A nanobody against a Ureibacillus thermophilus N-acetyltransferase

The target is an N-acetyltransferase from Ureibacillus thermophilus. The site spans an acidic helix, the strands beside it and several nearby loops, and the binder is a 122-residue nanobody. Nothing here is measured: structures and outcomes alike are computed predictions.

Target sequence: MFLGCMTMNKEVIVKINRLMLESMTDDEIRTLIMNASDLELKNAYSEMLDSCMNDVVNRVWYSPWKVVLGSSKEQIGSIGFKGTPINRSVKIGYNIDSPYEGNGYATEDGKGLIEWAFAQQDVLFIEAETAADNAASMRILEKLEFKPNGTREEGLRFIKEKIK

Starting nanobody: QVQLQESGGGLVQAGGSLRLSCAVSGSLDSIYMMDWYRQAPGKQRELVASLTSRGRANYADSVKGRFTITRDNAKNTVYLQMNSLKPEDTAVYYCHAGDGWFPGDKNALDYWGQGTQVTVSS

Predicted complex (target, then binder):
């Protein structure tokens, strides 16, 4: 038995105050694909599933993660990574569904995912990008203590370094 | 910085063929989707073809069997081969690159080309 075997068939769960972050299983992703209402959405979930199946040891870096309220078990958003670590760095993405915005959930799930990511081997930096007109996202990144890391024509780059 | 440059549009008779090209420049560190959209006068922009980073292609029903999306990684270029063209295919065609893994990712950035006109005459 090798360490990766325990995570290949089970979701990863990160518990935070009000929230649980749960990596999705292949079957959960298949359900998202089946229920997708448009071609772009269906193709995006299919790519996530393809990546998970083709690199099982690293599936946690490809799969979507559910953001779940601990009290109700209701999914209120999604969070995750945009691929495996490259140069000791990973990029995150997140979303909180509209009815749940304004309650600090994005800051909480971001903090939880960041702490989990920094606990993994080979992660020293976490990166994020956002559109220049997305004030809500920039405020979340500021609360998570990301620092500016350059500007692109369409958006802004941010970085957070692991604290020793 | 991703930049997209379309070419290959033009005027063609019904039943003819065109190949659109989208040259991709800049950093592609998280690009997972390459797509073609089109917008006819007075209509909303619609997704025509989508290609994932691992080569999964999907097509709108109106173009299935006639259009093919492919990628040449050596040239960093995405193609849309359009066969059996119909007047209904007349539109400005846009190349699009998406760097978001998750639908609804509020941090996702979209990259758009300037568009190329395709006109299919009767």
């Amino acid at each position: 038995m090798f360490l990766g075997c325990m995570t290949m068939n089970k979701e990863v769960i990160v518990k935070i105050n009000r929230l649980m972050l749960e990596s999705m299983t292949d079957d959960e992703i298949r359900t998202l694909i089946m229920n997708a209402s448009d071609l772009e959405l269906k193709n995006a979930y299919s790519e996530m599933l393809d990546s998970c199946m083709n690199d099982v040891v690293n599936r946690v870096w490809y799969s979507p993660w559910k953001v779940v309220l601990g009290s109700s078990k209701e999914q209120i958003g999604s969070i995750g990574f945009k691929g495996t670590p490259i140069n000791r760095s990973v990029k995150i993405g997140y979303n909180i569904d509209s009815p749940y915005e304004g309650n600090g959930y994005a800051t909480e799930d971001g903090k939880g995912l960041i702490e989990w990511a920094f606990a993994q081997q080979d992660v020293l930096f976490i990166e994020a990008e956002t559109a220049a007109d997305n004030a809500a996202s920039m405020r979340i990144l500021e609360k998570l203590e990301f620092k500016p890391n350059g500007t692109r024509e369409e958006g802004l780059r941010f970085i957070k370094e692991k604290i020793k | 910085q991703v930049q997209l440059q379309e070419s290959g549009g033009g005027l063609v008779q019904a039943g003819g063929s065109l190949r659109l090209s989208c040259a991709v420049s800049g950093s592609l560190d998280s690009i997972y989707m390459m797509d073609w959209y089109r917008q006819a006068p007075g209509k909303q922009r619609e997704l025509v073809a989508s290609l994932t980073s691992r080569g999964r292609a999907n097509y709108a029903d109106s173009v299935k069997g006639r259009f093919t999306i492919t990628r040449d990684n050596a040239k960093n270029t995405v193609y849309l081969q359009m066969n059996s063209l119909k007047p209904e295919d007349t539109a400005v065609y846009y190349c699009h690159a998406g760097d978001g893994w998750f639908p609804g990712d509020k941090n996702a950035l979209d990259y758009w080309g300037q568009g190329t006109q395709v006109t299919v005459s009767s």

Numbering runs sequentially along each chain, without an antibody scheme. At the start, the binder's CDR2 lies along the target helix from L39 to D50, while CDR3 reaches between that helix and the strands carrying target G80 and G93. Each variant is built on the best design so far, the current lead, and compared with it.

For G98R + K106R, both in CDR3, the predicted call on binding is favorable. Binder G98 has no steady contact, whereas arginine forms a salt bridge with target E40. Binder R106 keeps the lysine's bridge to target E101 and adds packing against Y94 and S137 and a backbone hydrogen bond to Y94. Extra positive charge plausibly suits this acidic surface, though either swap could be responsible. Both carry forward.

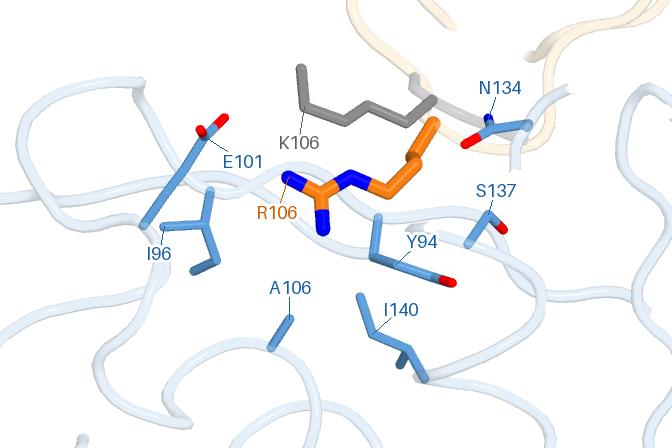
K106R, with the old side chain gray, the new one orange, and target residues including Y94, E101 and S137 blue. These views use one predicted model apiece and draw its polar contacts as dashes; some don't hold up in repeat predictions, and the text doesn't count them.

Relative to the current lead, R56H + N58L in CDR2 seems to favor complex formation in the model. Histidine trades a salt bridge with target D50 for hydrogen bonds to D50 and N43. Leucine gives up a hydrogen bond to the backbone of target L39 but rests against L39, K42 and N43. I suspect the pair fits the helix more snugly. This becomes the current lead.

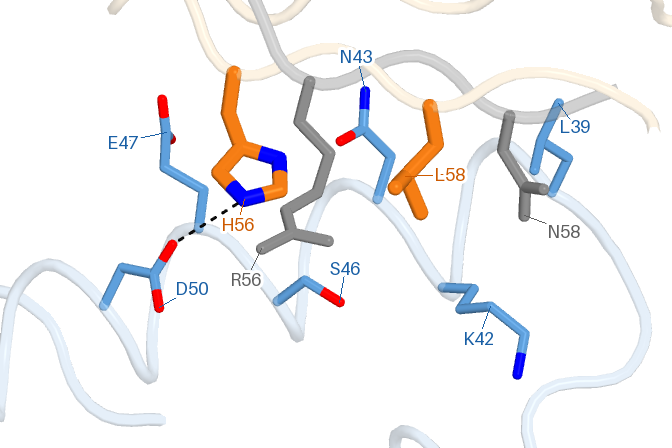
R56H + N58L beside target L39, K42, N43 and D50.

G104P + D105L is predicted to make the nanobody a poorer binder. In CDR3, proline gains contact with target L41, and leucine meets target G93 and Y94 at the cost of the aspartate's salt bridge to K82. Either the lost charge pair or a stiffer backbone could outweigh the new packing.

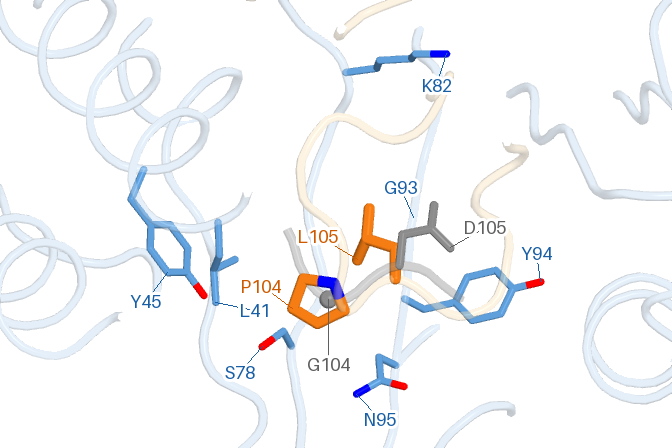
G104P + D105L with target L41, K82, G93 and Y94.

The computed effect of Y59N + D99Q on binding is neutral. Binder position 59 only grazes target L39 with either side chain. In CDR3, glutamine replaces a salt bridge to target R152 with a hydrogen bond to E129, perhaps an even trade. Ties leave the current lead in place.

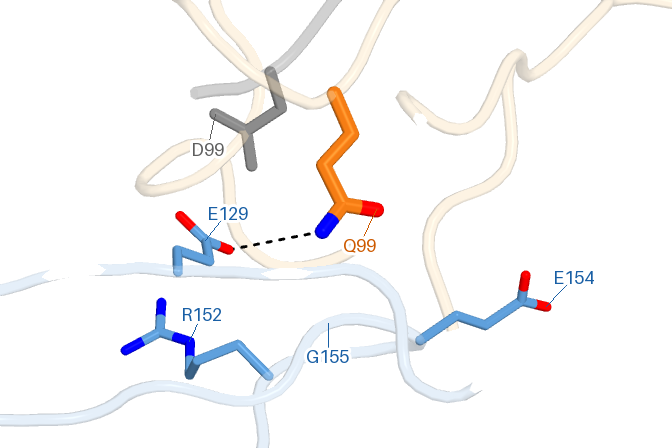
D99Q near target E129, R152 and E154.

From the prediction, I'd call Y111R neutral for binding. This CDR3 tyrosine only brushes target E153, and arginine finds no steady partner, so a positive charge near acidic residues is apparently not enough.

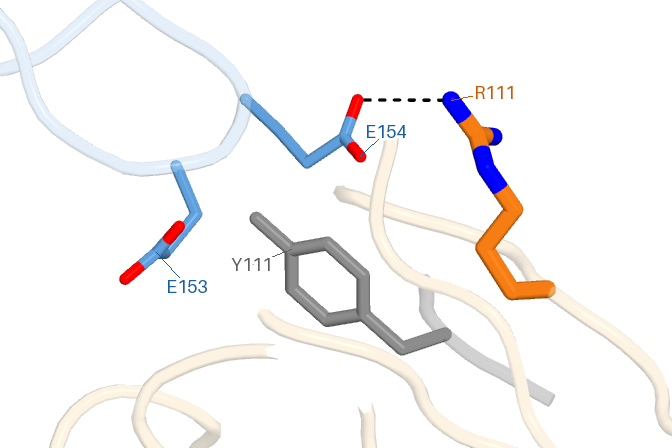
Y111R alongside target E153 and E154.

For S30T + L51S, the computed call on binding is neutral. In CDR1, the serine's hydrogen bond to target K91 gives way to one from threonine to target R152. Binder position 51 hardly reaches target N43 before or after, so little changes overall.

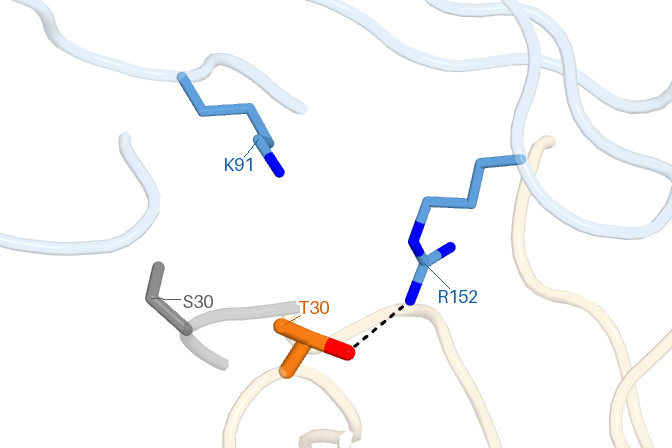
S30T with target K91 and R152.

Against the current lead, G104R + D105S is expected to disfavor complex formation. Arginine leans on target L41, while serine loses the bridge to target K82 and scarcely reaches G93 and Y94. Again the binder's glycine and aspartate go together, so their contributions can't be separated.

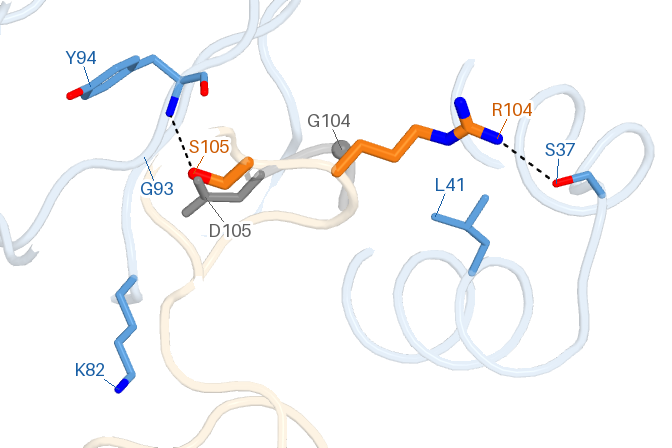
G104R + D105S near target L41, K82, G93 and Y94.

G100F + R106P gives an equivalent binder in the model. Phenylalanine loses the glycine's backbone hydrogen bond to target K82, proline loses the bridge to target E101, and both make only glancing contact. The contacts don't explain the tie, but it suggests that binder R106 is dispensable.

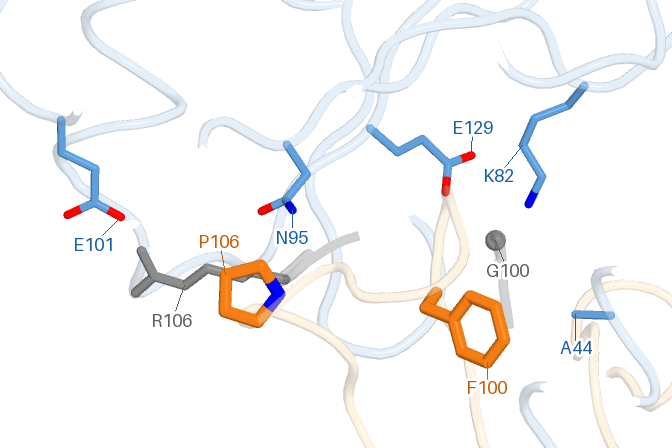
G100F + R106P with target A44, K82, N95 and E101.

The predicted effect of S50V + F102W on binding is strongly negative. Binder S50 in CDR2 hydrogen bonds to target N43; valine keeps the packing but loses those bonds. In CDR3, tryptophan retains the phenylalanine's neighbors and reaches target P64 and Y94 too. The missing hydroxyl, crowding by the larger ring, or both could be to blame.

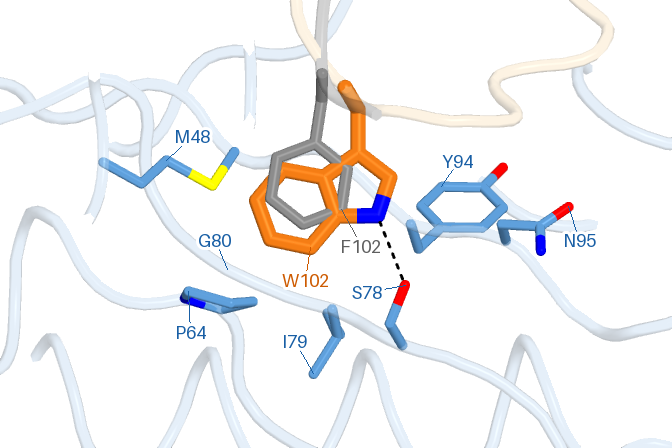
F102W among target M48, P64, S78, I79 and Y94.

I'd call M33F + H56R a predicted loser for binding. In CDR1, phenylalanine stays against target E40 but exchanges N43 for A44. Arginine at binder position 56 restores the salt bridge to target D50 and keeps its bonds to N43. The contacts offer no clear cause, though the result fits a preference for histidine here.

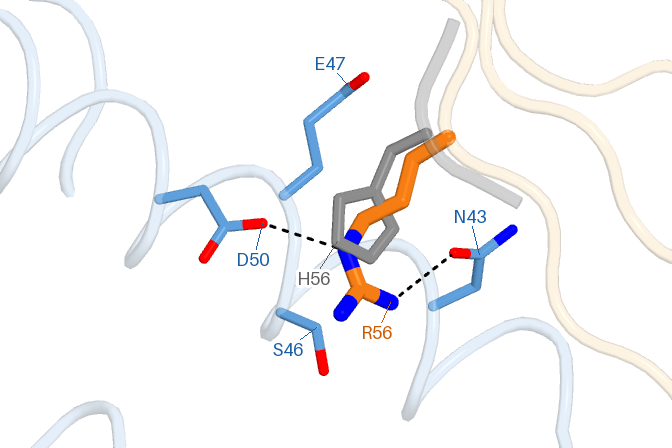
H56R beside target N43, S46, E47 and D50.

For L51H + W101F, the modelled verdict on binding is neutral. Binder position 51 remains at the margin of target N43. The ring at binder position 101 moves from target L41 and A44 on the helix to F81, K82, I92 and G93, suggesting that an aromatic can settle on either surface.

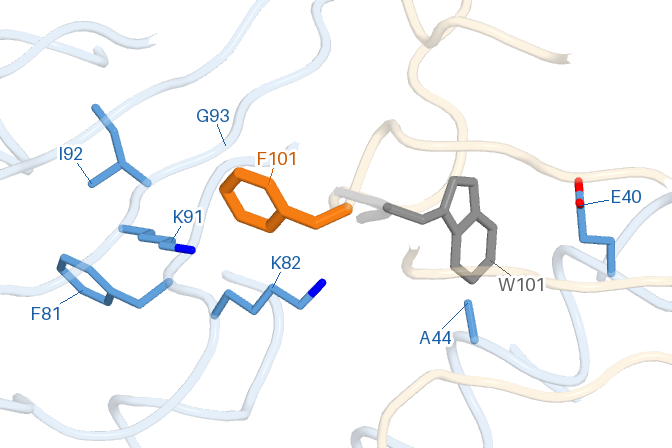
W101F with target A44, F81, K82, I92 and G93.

Relative to the current lead, S50Q is predicted to disfavor complex formation sharply. Serine sits against target N43 and hydrogen bonds to it, whereas with glutamine the nanobody can't be placed reliably, leaving no new contacts to interpret. Taken with the valine variant, this suggests a need for a side chain both small and polar.

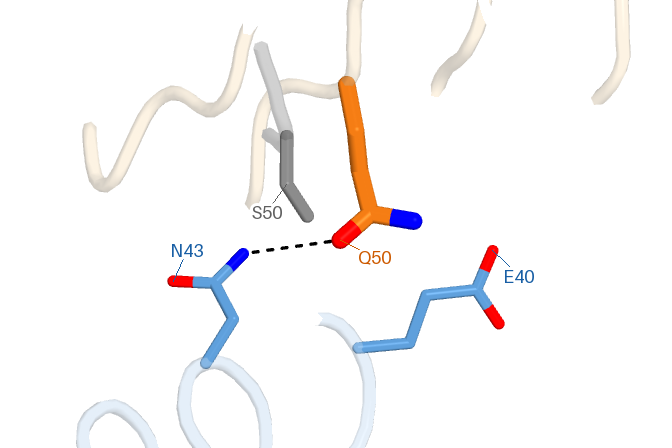
S50Q near target E40 and N43.

Y32D makes the nanobody a better binder in the prediction. In the current lead this CDR1 tyrosine has no steady partner, while aspartate forms a salt bridge with target K82, the likely source of the gain. The bridge from binder D29 to target K91 disappears, as it does in many tied and poorer variants, so it seems a poor guide to outcome. Y32D joins the current lead.

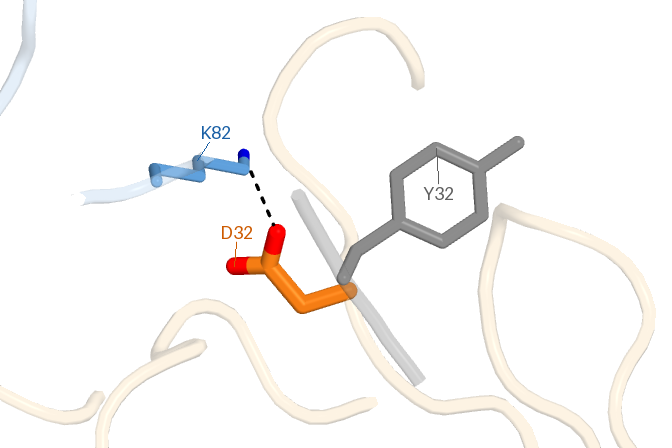
Y32D beside target K82.

The computed effect of L51M + G104A on binding is negative. Both positions make only marginal contact before and after, though elsewhere binder R106 loses a hydrogen bond to target S98 and binder L109 comes off target R152. Since position 51 tolerates other swaps, I suspect CDR3 needs glycine's backbone freedom at 104, although no variant isolates it.

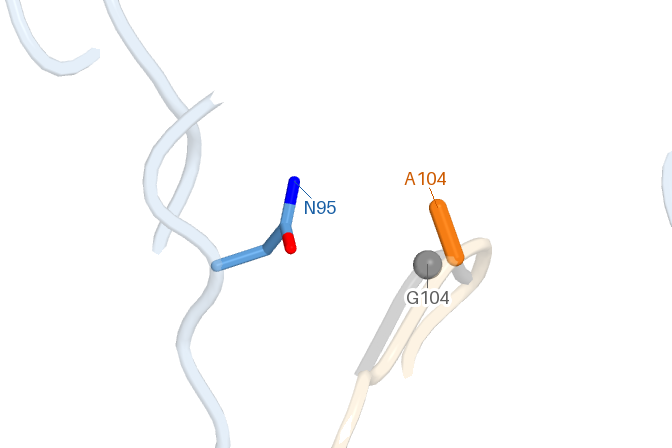
G104A next to target N95.

I'd call F102S a heavy loser for predicted binding. Phenylalanine lies against target M48, S78, I79, G80, G93 and Y94, and serine holds none of them steadily. Neighboring binder W101 and P103 also lose some packing. The target's glycines probably leave a flat floor that needs a sizeable nonpolar group to cover it.

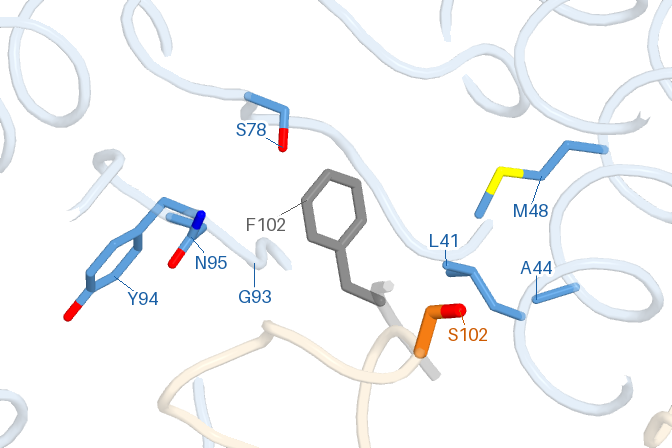
F102S among target M48, S78, G93 and Y94.

For Y59N alone, the predicted call on binding is neutral. Tyrosine and asparagine both merely skim target L39, consistent with the earlier tie involving this CDR2 swap.

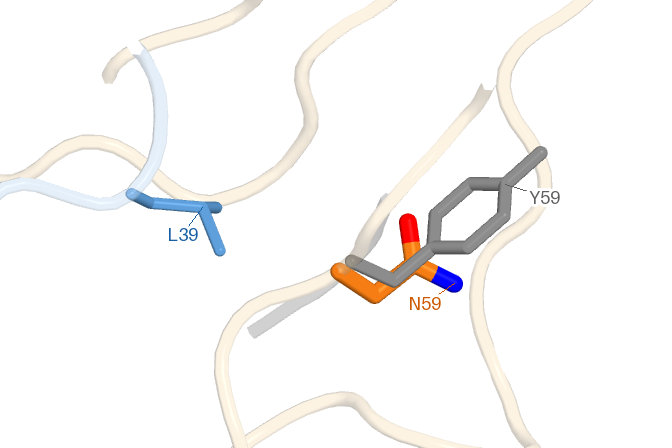
Y59N beside target L39.

In the model, F102L seems to leave complex formation unaffected. Leucine keeps target I79, G93 and Y94 while letting go of M48, S78 and G80. Set against serine, this suggests that hydrophobic bulk matters more than aromaticity. The current lead keeps phenylalanine.

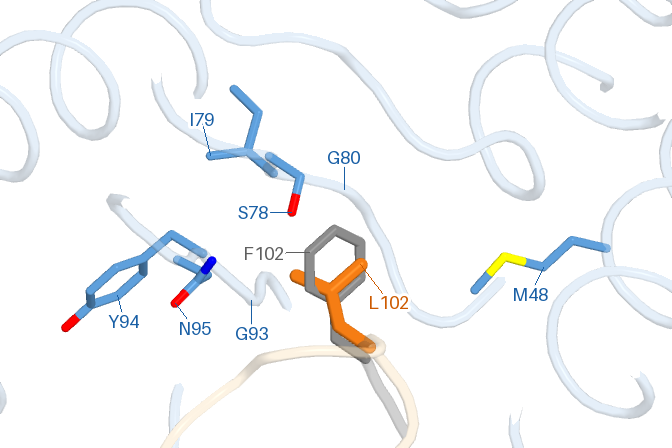
F102L with target M48, I79, G93 and Y94.

The best design overall carries Y32D + R56H + N58L + G98R + K106R. It is predicted to bind far better than the start, with a confidently modelled interface.

Final nanobody: QVQLQESGGGLVQAGGSLRLSCAVSGSLDSIDMMDWYRQAPGKQRELVASLTSRGHALYADSVKGRFTITRDNAKNTVYLQMNSLKPEDTAVYYCHARDGWFPGDRNALDYWGQGTQVTVSS

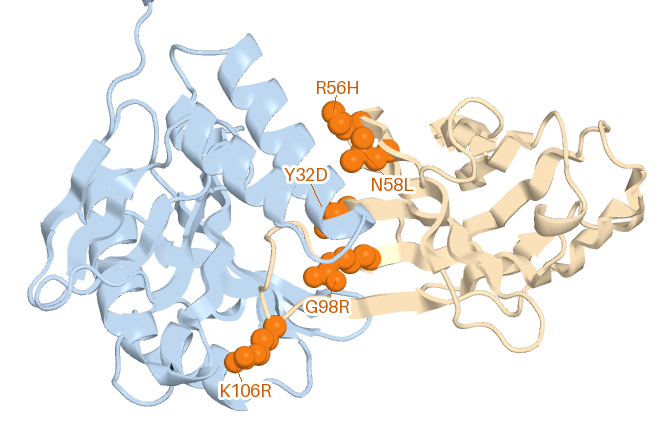
The whole final complex, with the target pale blue, the binder pale orange and side chains that differ from the start as orange spheres.

The predictions favor a binder with a hydrophobic CDR3 anchor and a close polar fit to the helix. The anchor is phenylalanine or leucine at binder position 102, over the target strands, with an aromatic at 101. Along the helix, the small hydroxyl of binder S50 meets target N43, and binder H56 and L58 are favored as a pair, supplying hydrogen bonds and nonpolar packing.

Charges appear to help where they find a partner: binder D32 with target K82 most clearly, and binder R98 with target E40, though that swap is only tested alongside K106R. Binder positions 30, 59 and 111 look tolerant of the swaps tried. The predictions argue against a small polar residue at binder position 102, a larger side chain at 50 and, on the evidence of paired swaps, replacing G104 or D105.